The binder, a nanobody, covers a mostly helical surface on a J domain-containing protein from Candidatus Altarchaeota. The patch is rich in lysine and arginine, with a few glutamates and aromatic residues among them.

Target sequence: MESDNFEQIDKARKSLNLGETATLKEIKEAYRELVKRYHPDRYKGRKKKEFEERMKEINKAYKLIMEYCENYRYSFTKKGVEDFYSKYMKGFQEDWMWGPGKENKEIKKDDYRGI

Starting nanobody: QVQLVESGGGLVQAGGSLRLSCAASGNIHHIVYAGWYRQTPGSQRELVATIIESGGTLAGNTNYVDSVKGRFTISGDNAKNTVYLQMSSLKPEDTAVYYCNLDDYDSRRNRVYEYWGQGTQVTVSS

Predicted starting complex, target first:
Amino acid sequence: MESDNFEQIDKARKSLNLGETATLKEIKEAYRELVKRYHPDRYKGRKKKEFEERMKEINKAYKLIMEYCENYRYSFTKKGVEDFYSKYMKGFQEDWMWGPGKENKEIKKDDYRGI
Amino acid sequence: QVQLVESGGGLVQAGGSLRLSCAASGNIHHIVYAGWYRQTPGSQRELVATIIESGGTLAGNTNYVDSVKGRFTISGDNAKNTVYLQMSSLKPEDTAVYYCNLDDYDSRRNRVYEYWGQGTQVTVSS
Repeated sequence: MESDNFEQIDKARKSLNLGETATLKEIKEAYRELVKRYHPDRYKGRKKKEFEERMKEINKAYKLIMEYCENYRYSFTKKGVEDFYSKYMKGFQEDWMWGPGKENKEIKKDDYRGI
Repeated sequence: QVQLVESGGGLVQAGGSLRLSCAASGNIHHIVYAGWYRQTPGSQRELVATIIESGGTLAGNTNYVDSVKGRFTISGDNAKNTVYLQMSSLKPEDTAVYYCNLDDYDSRRNRVYEYWGQGTQVTVSS
């Protein structure tokens, strides 16, 4: 049961055409697009039934993914918030200075205009 | 204008194999459904295999008529806008004209467009 949680989530995210990471906005957008794409009412007969089954799978996957997301605990502590924004701003600063290179910081002092 | 070009048909001995291809050209947006159908003279067109797109690919979510289960496999290559039917253990009863069917979803207009190929002959000799 619990040993299957990853497999269930992994299958569900693939059914929603999601990568290994996604924001909540991306998850909802992916779901809305799939609903538009596979809406059974566009089809008749056997084809409609096939798309009905596909939509059941998509709805089940979305429910599972949303439950996973809804039980996630976000940190509202000062440290938690600051750690998030520090990581974001640090990544931005590295990109500004020509990407993540990981070189020594033997930067010439006269280059401050380029920063 | 979308055009479907079928290939891979021909004459084969019973027990043999063939791979049919259906390549879509033109203004394709996103293929959401593909199917292979077959028809003999004097009969209605019969469903053979269908596949619905899942996770961005034409893989999984397949259906087959009972007479071909375990012998035929439908698949697709979204990068080439191409759908395949791998036919194995062919029987004389599989002799027919095979038609490709695709549904293309245009997200900007929120519409599905259906296309059919002209057909390719498969003949399985005893």

Numbering runs sequentially along each chain, not by an antibody scheme, and every replacement is in the binder. All structures and outcomes here are computed predictions about the interface, not measurements.

## Mutant 1

Before Asn110Ile goes on the order sheet, is it expected to hurt binding?

Prediction: No, it is essentially neutral.

In CDR3, Asn110 hydrogen-bonds to target Arg42. Isoleucine has no polar side-chain group and only grazes target Lys36 and Arg42, which suggests that the bonding is dispensable. The starting design stays.

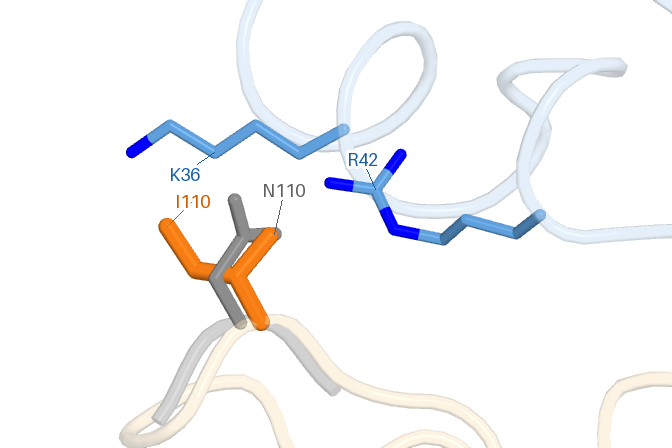
Asn110Ile beside target Lys36 and Arg42, with the old side chain gray, the new one orange and target residues blue. Here and below, any dashes link polar atoms that lie close in one sampled model; the text goes by what most predictions agree on, which may be fewer bonds.

## Mutant 2

Does Leu58Tyr give better affinity than the best design so far?

Prediction: Yes, better affinity.

Leu58 in CDR2 has no lasting contact, whereas tyrosine rests against target Arg54 and Glu57. A flat ring suits an arginine side chain, which may explain the gain. Elsewhere, binder Tyr33 gains a hydrogen bond to target Glu50, while binder Glu53, Ser54 and Asn101 each lose a polar contact. Leu58Tyr is carried forward.

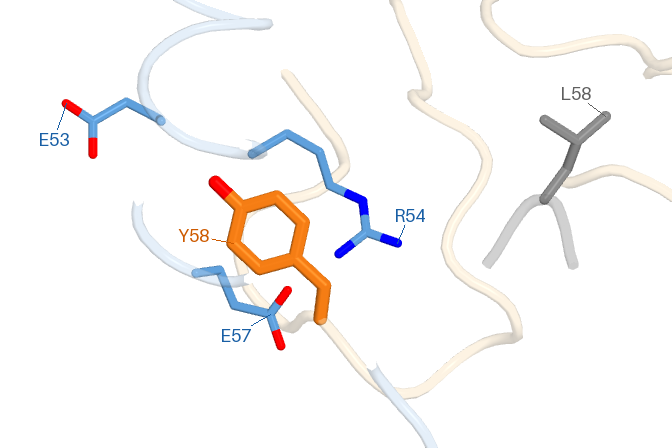
Leu58Tyr with target Glu53, Arg54 and Glu57, the old binder laid onto the new pose.

## Mutant 3

Should the Ser54Pro mutant bind worse than the best design so far?

Prediction: No, about the same.

Ser54 in CDR2 now only brushes target Tyr38 and Arg54, so little seems to be lost when proline makes no steady contact. Neighboring binder Glu53 trades a backbone hydrogen bond to target Tyr38 for a salt bridge with target Arg37. The mutant is set aside.

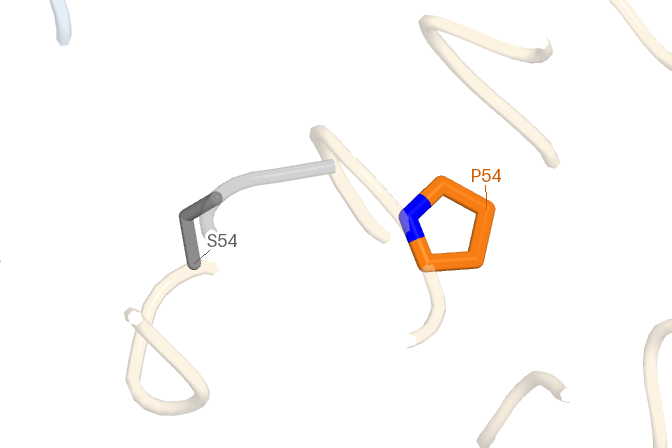
Ser54Pro, with no target residue close enough to draw.

## Mutant 4

What is the expected affinity change for His30Asn + Thr57Asn + Glu114Asp?

Prediction: A decrease.

His30 in CDR1 lies against target Arg37 and hydrogen-bonds to it, while asparagine hardly reaches it. In CDR2, Thr57 touches target Lys14 and hydrogen-bonds to target Ser15, and Asn57 does neither. Asp114 in CDR3 gains a salt bridge with target Lys47, apparently too little to compensate. This mutant alone cannot apportion the blame, and it is dropped.

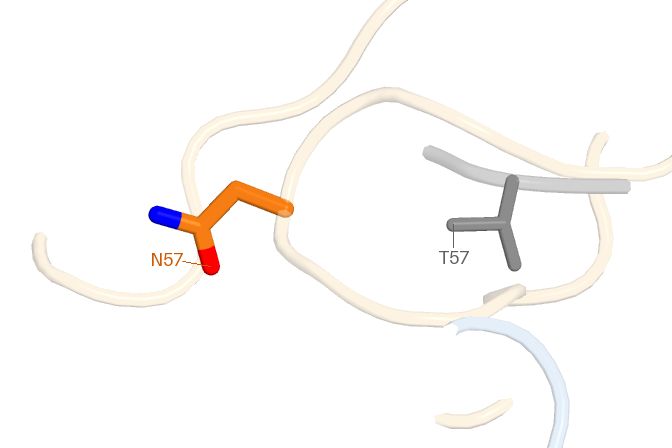
Thr57Asn, with no target residue near enough to show.

## Mutant 5

Is His30Trp + Ser54Glu + Thr57Trp an upgrade for binding?

Prediction: No, it is a large downgrade.

Trp30 still leans on target Arg37 but lacks the hydrogen bond, and bulky Trp57 loses threonine's contacts. Glu54 hydrogen-bonds to target Ser15 and forms a salt bridge with target Arg54, yet sits close to the like charge of target Glu57. Repulsion and lost bonds may both contribute, and none of the three is kept.

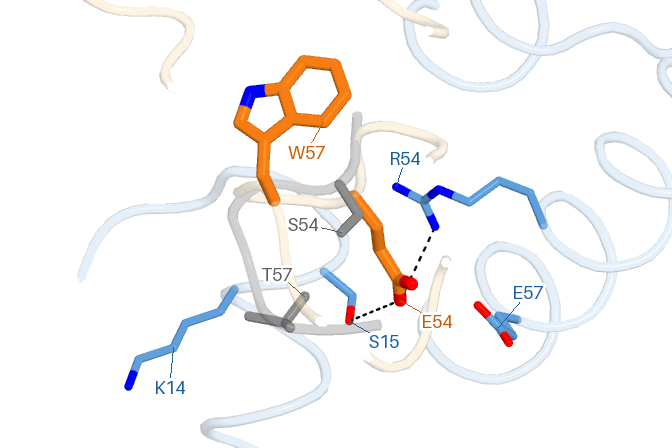
Ser54Glu + Thr57Trp with target Lys14, Ser15, Arg54 and Glu57.

## Mutant 6

Does Thr57Asn + Glu114Asp tend to improve or spoil binding?

Prediction: It tends to spoil it.

Asn57 again lets go of target Lys14 and Ser15, while Asp114, like the glutamate before it, only skims target Lys47. Binder Tyr33 also loses its hold on target Glu50. The pair is thus unfavorable even with binder His30 intact. Position 57 is the likelier cause, though it is not isolated.

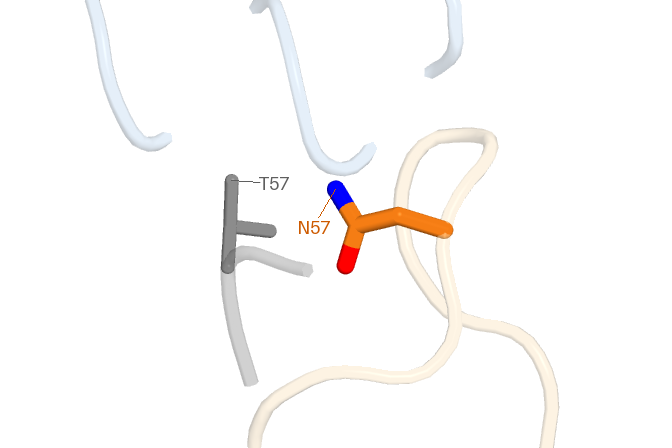
Thr57Asn, the old binder laid onto the new pose, with no target residue in range.

## Mutant 7

Would Thr57Phe + Asn101Leu + Tyr105Ser hurt binding?

Prediction: Yes, binding suffers.

Phe57 makes none of threonine's contacts. In CDR3, Tyr105 spreads across target Lys36, Arg37 and Arg42, whose long side chains offer a ring a broad surface, and small serine scarcely meets the two arginines. Binder position 101 stays marginal to target Lys47. The losses at 57 and 105 probably outweigh a new hydrogen bond from binder Ser107 to target Glu33.

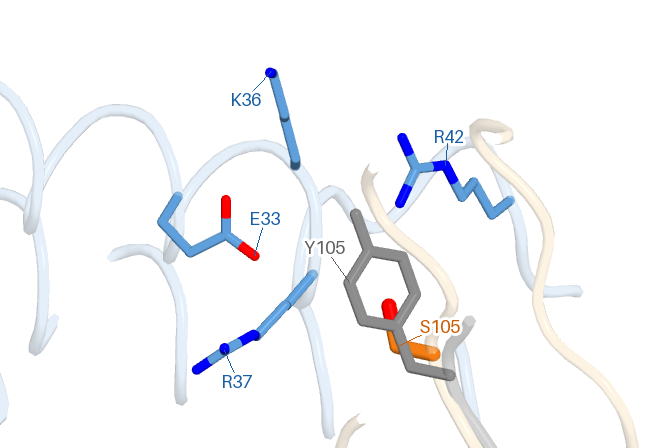
Tyr105Ser with target Glu33, Lys36, Arg37 and Arg42.

## Mutant 8

Does Gly55Met give better affinity than the best design so far?

Prediction: No, poorer affinity.

Gly55 in CDR2 has no stable contact, and methionine reaches target Ser15, Asn17 and Leu34. Binder Ser54 gains a hydrogen bond to target Arg54, while binder Tyr58 leaves target Glu57. These contacts do not readily explain the decline, and the mutant is dropped.

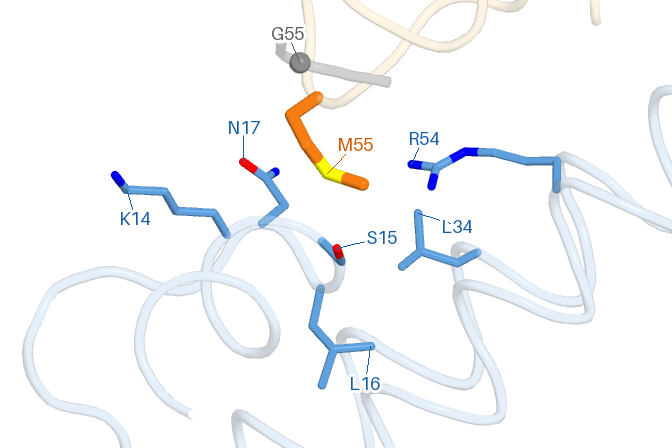
Gly55Met with target Lys14, Ser15, Leu16, Asn17, Leu34 and Arg54.

## Mutant 9

Should His30Asn alone bind worse than the best design so far?

Prediction: No, about the same.

Histidine's hydrogen bond and packing with target Arg37 dwindle to a light touch, while binder Ser54 settles against target Arg54. The histidine therefore seems optional, consistent with the other two replacements causing the decline in mutant 4. The best design so far still carries only Leu58Tyr.

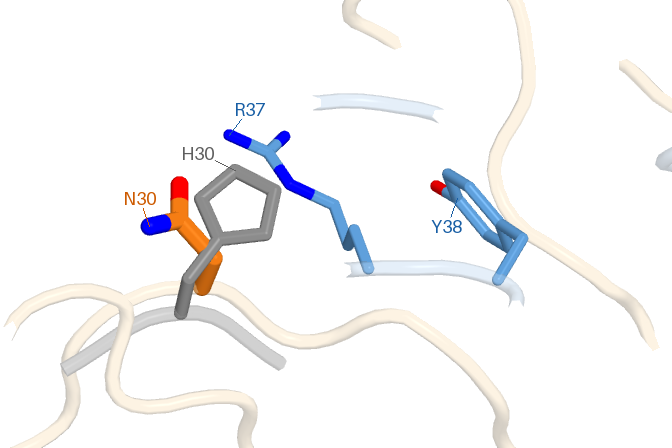
His30Asn with target Arg37 and Tyr38.

## Mutant 10

What affinity change is expected for Asn110Tyr + Val112Tyr?

Prediction: A decrease.

In CDR3, Tyr110 exchanges a hydrogen bond to target Arg42 for packing against target Lys36. Tyr112 keeps valine's contact with that arginine and hydrogen-bonds to the lysine's backbone. Binder Tyr105, however, loses both of these partners, so the added rings may be crowding out one that is already well placed.

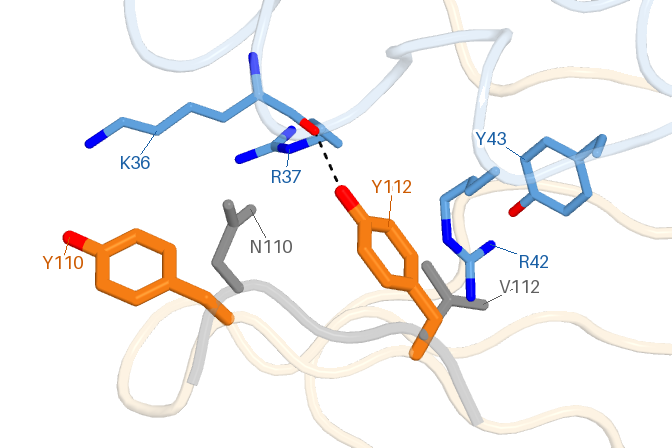
Asn110Tyr + Val112Tyr with target Lys36, Arg37, Arg42 and Tyr43.

## Mutant 11

Is Tyr105Trp an upgrade over the best design so far?

Prediction: No, it is a downgrade.

Tryptophan covers target Lys36, Arg37 and Arg42, as tyrosine does, and binder Val112 adds a contact with target Tyr43. The contacts leave the result unexplained, but the two aromatic residues are evidently not interchangeable in the model.

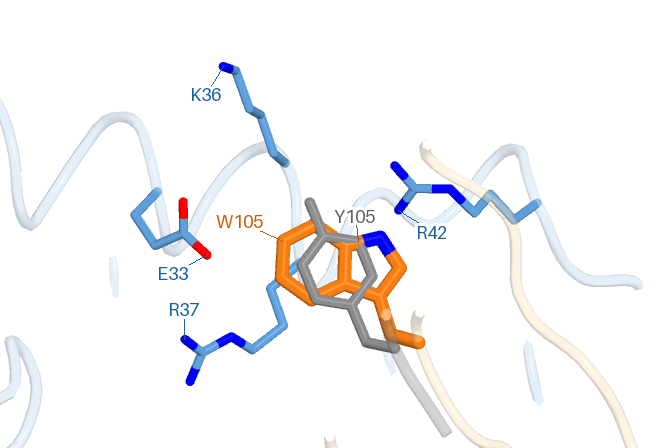
Tyr105Trp with target Glu33, Lys36, Arg37 and Arg42.

## Mutant 12

Is Thr57Gln + Val112Leu likely to improve or spoil binding?

Prediction: It is likely to spoil it.

Gln57 stays against target Lys14 and Ser15 but lacks threonine's hydrogen bond, perhaps because its polar group sits farther out. Leucine at binder position 112 meets target Tyr43 in place of Arg42. Either change could be responsible, and neither is kept.

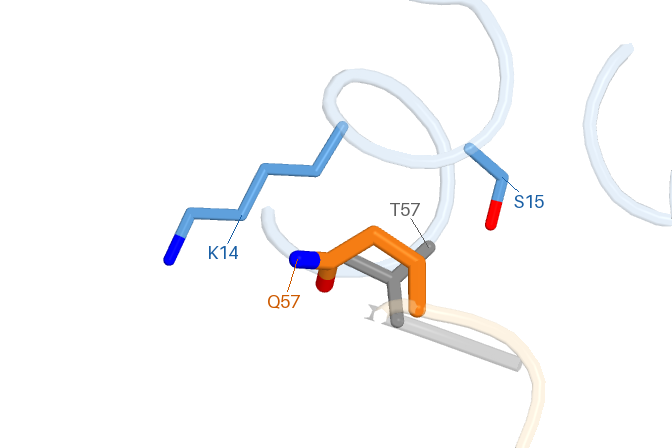
Thr57Gln with target Lys14 and Ser15.

## Mutant 13

Before His30Asp + Ile52Tyr + Tyr105His is ordered, is it expected to hurt binding?

Prediction: Yes, binding suffers greatly.

The mutant cannot be placed reliably on the target, so its contacts are unknown. Beforehand, Ile52 in CDR2 nestles among target Tyr38, Glu50, Phe51 and Arg54, where tyrosine may be too large. The other two replacements both alter partners of target Arg37, so the cause remains open.

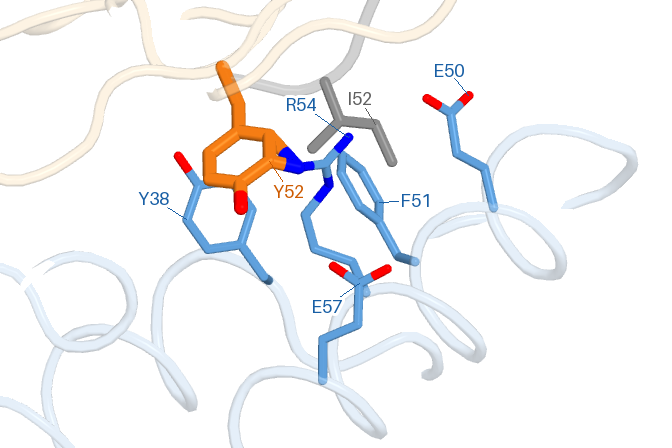
Ile52Tyr with target Tyr38, Glu50, Phe51, Arg54 and Glu57.

## Mutant 14

Does His30Asn + Glu53Leu + Gly55Met give better affinity than the best design so far?

Prediction: Yes, better affinity.

Contacts gather around target Arg37. Asn30 hydrogen-bonds to it as histidine does, Met55 adds packing that glycine lacks, and binder Ile31 and Leu53 bond to it through the backbone. Leu53, in CDR2, gives up glutamate's side-chain bond to target Tyr38 but retains the backbone one.

Alone, His30Asn is neutral and Gly55Met unfavorable, so the gain presumably comes from Glu53Leu or from the combination. All three are carried forward with Leu58Tyr.

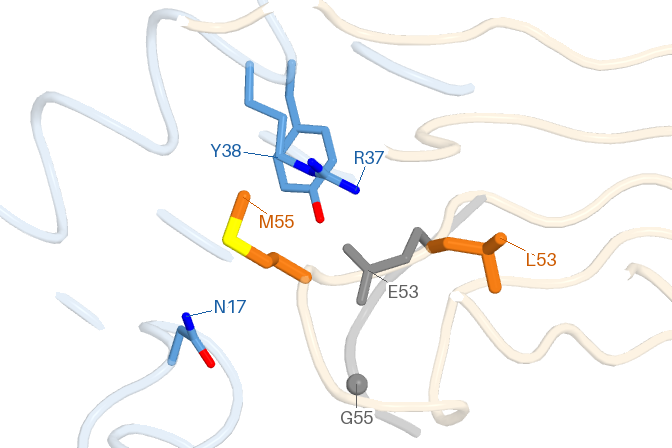
Glu53Leu + Gly55Met with target Asn17, Arg37 and Tyr38.

## Mutant 15

Should Tyr33Trp + Ser54Pro bind worse than the best design so far?

Prediction: No, it should bind better.

In CDR1, Trp33 preserves tyrosine's packing with target Lys47 and Phe51 and its hydrogen bond to target Glu50, but drops the bond to target Arg46. Pro54 gives up serine's bond to target Arg54, while binder Thr57 gains packing and a hydrogen bond at target Lys14.

The larger ring may fit better, or proline may stiffen CDR2. Ser54Pro is neutral in an earlier design, which points toward the tryptophan without isolating it. Both are kept.

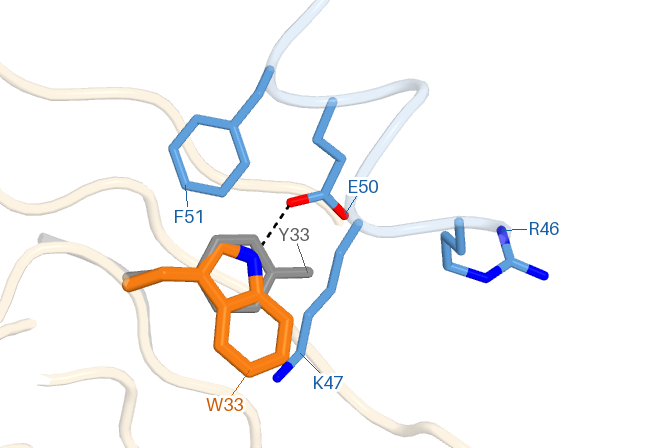
Tyr33Trp with target Arg46, Lys47, Glu50 and Phe51.

## What this target wants

The best design overall carries His30Asn + Tyr33Trp + Glu53Leu + Ser54Pro + Gly55Met + Leu58Tyr. It is predicted to bind far better than the starting nanobody, with a confidently modelled interface.

Final sequence: QVQLVESGGGLVQAGGSLRLSCAASGNIHNIVWAGWYRQTPGSQRELVATIILPMGTYAGNTNYVDSVKGRFTISGDNAKNTVYLQMSSLKPEDTAVYYCNLDDYDSRRNRVYEYWGQGTQVTVSS

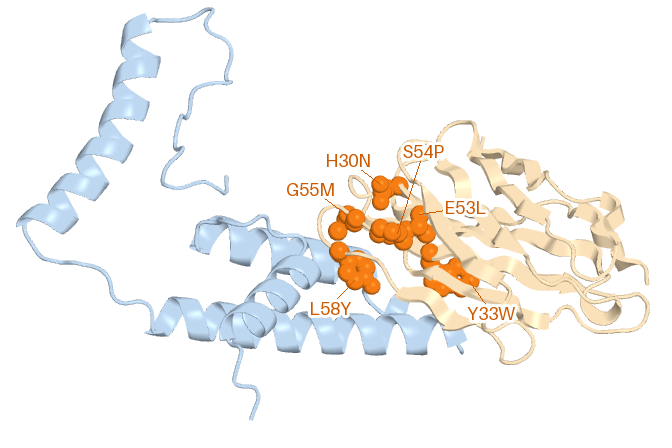
The whole final complex, with the target pale blue, the binder pale orange and side chains that differ from the start as orange spheres.

The predictions favor aromatic rings laid against the target's long basic side chains: binder Tyr58 on target Arg54, binder Trp33 on target Lys47, and binder Tyr105 on target Lys36 and Arg37. Compact hydrophobic residues, binder Val32 and Ile52, cover target Tyr38 and Phe51. In CDR2, Leu53, Pro54 and Met55 are favored in combination with other replacements, and none is shown to help alone.

Polar contacts complete the modelled interface. Acidic binder Asp103 and Glu114 pair with target Lys47, binder Thr50 hydrogen-bonds to target Glu50, and binder Asn30 to target Arg37. Small, polar Thr57 bonds to the target backbone at Lys14 and Leu18, and every mutant replacing it fares worse, though it is never replaced alone.

The predictions disfavor tryptophan at binder position 105 and paired tyrosines at 110 and 112. Less certainly, they argue against a smaller residue at 105, a bulky ring at 52, and an acid at 54 beside target Glu57.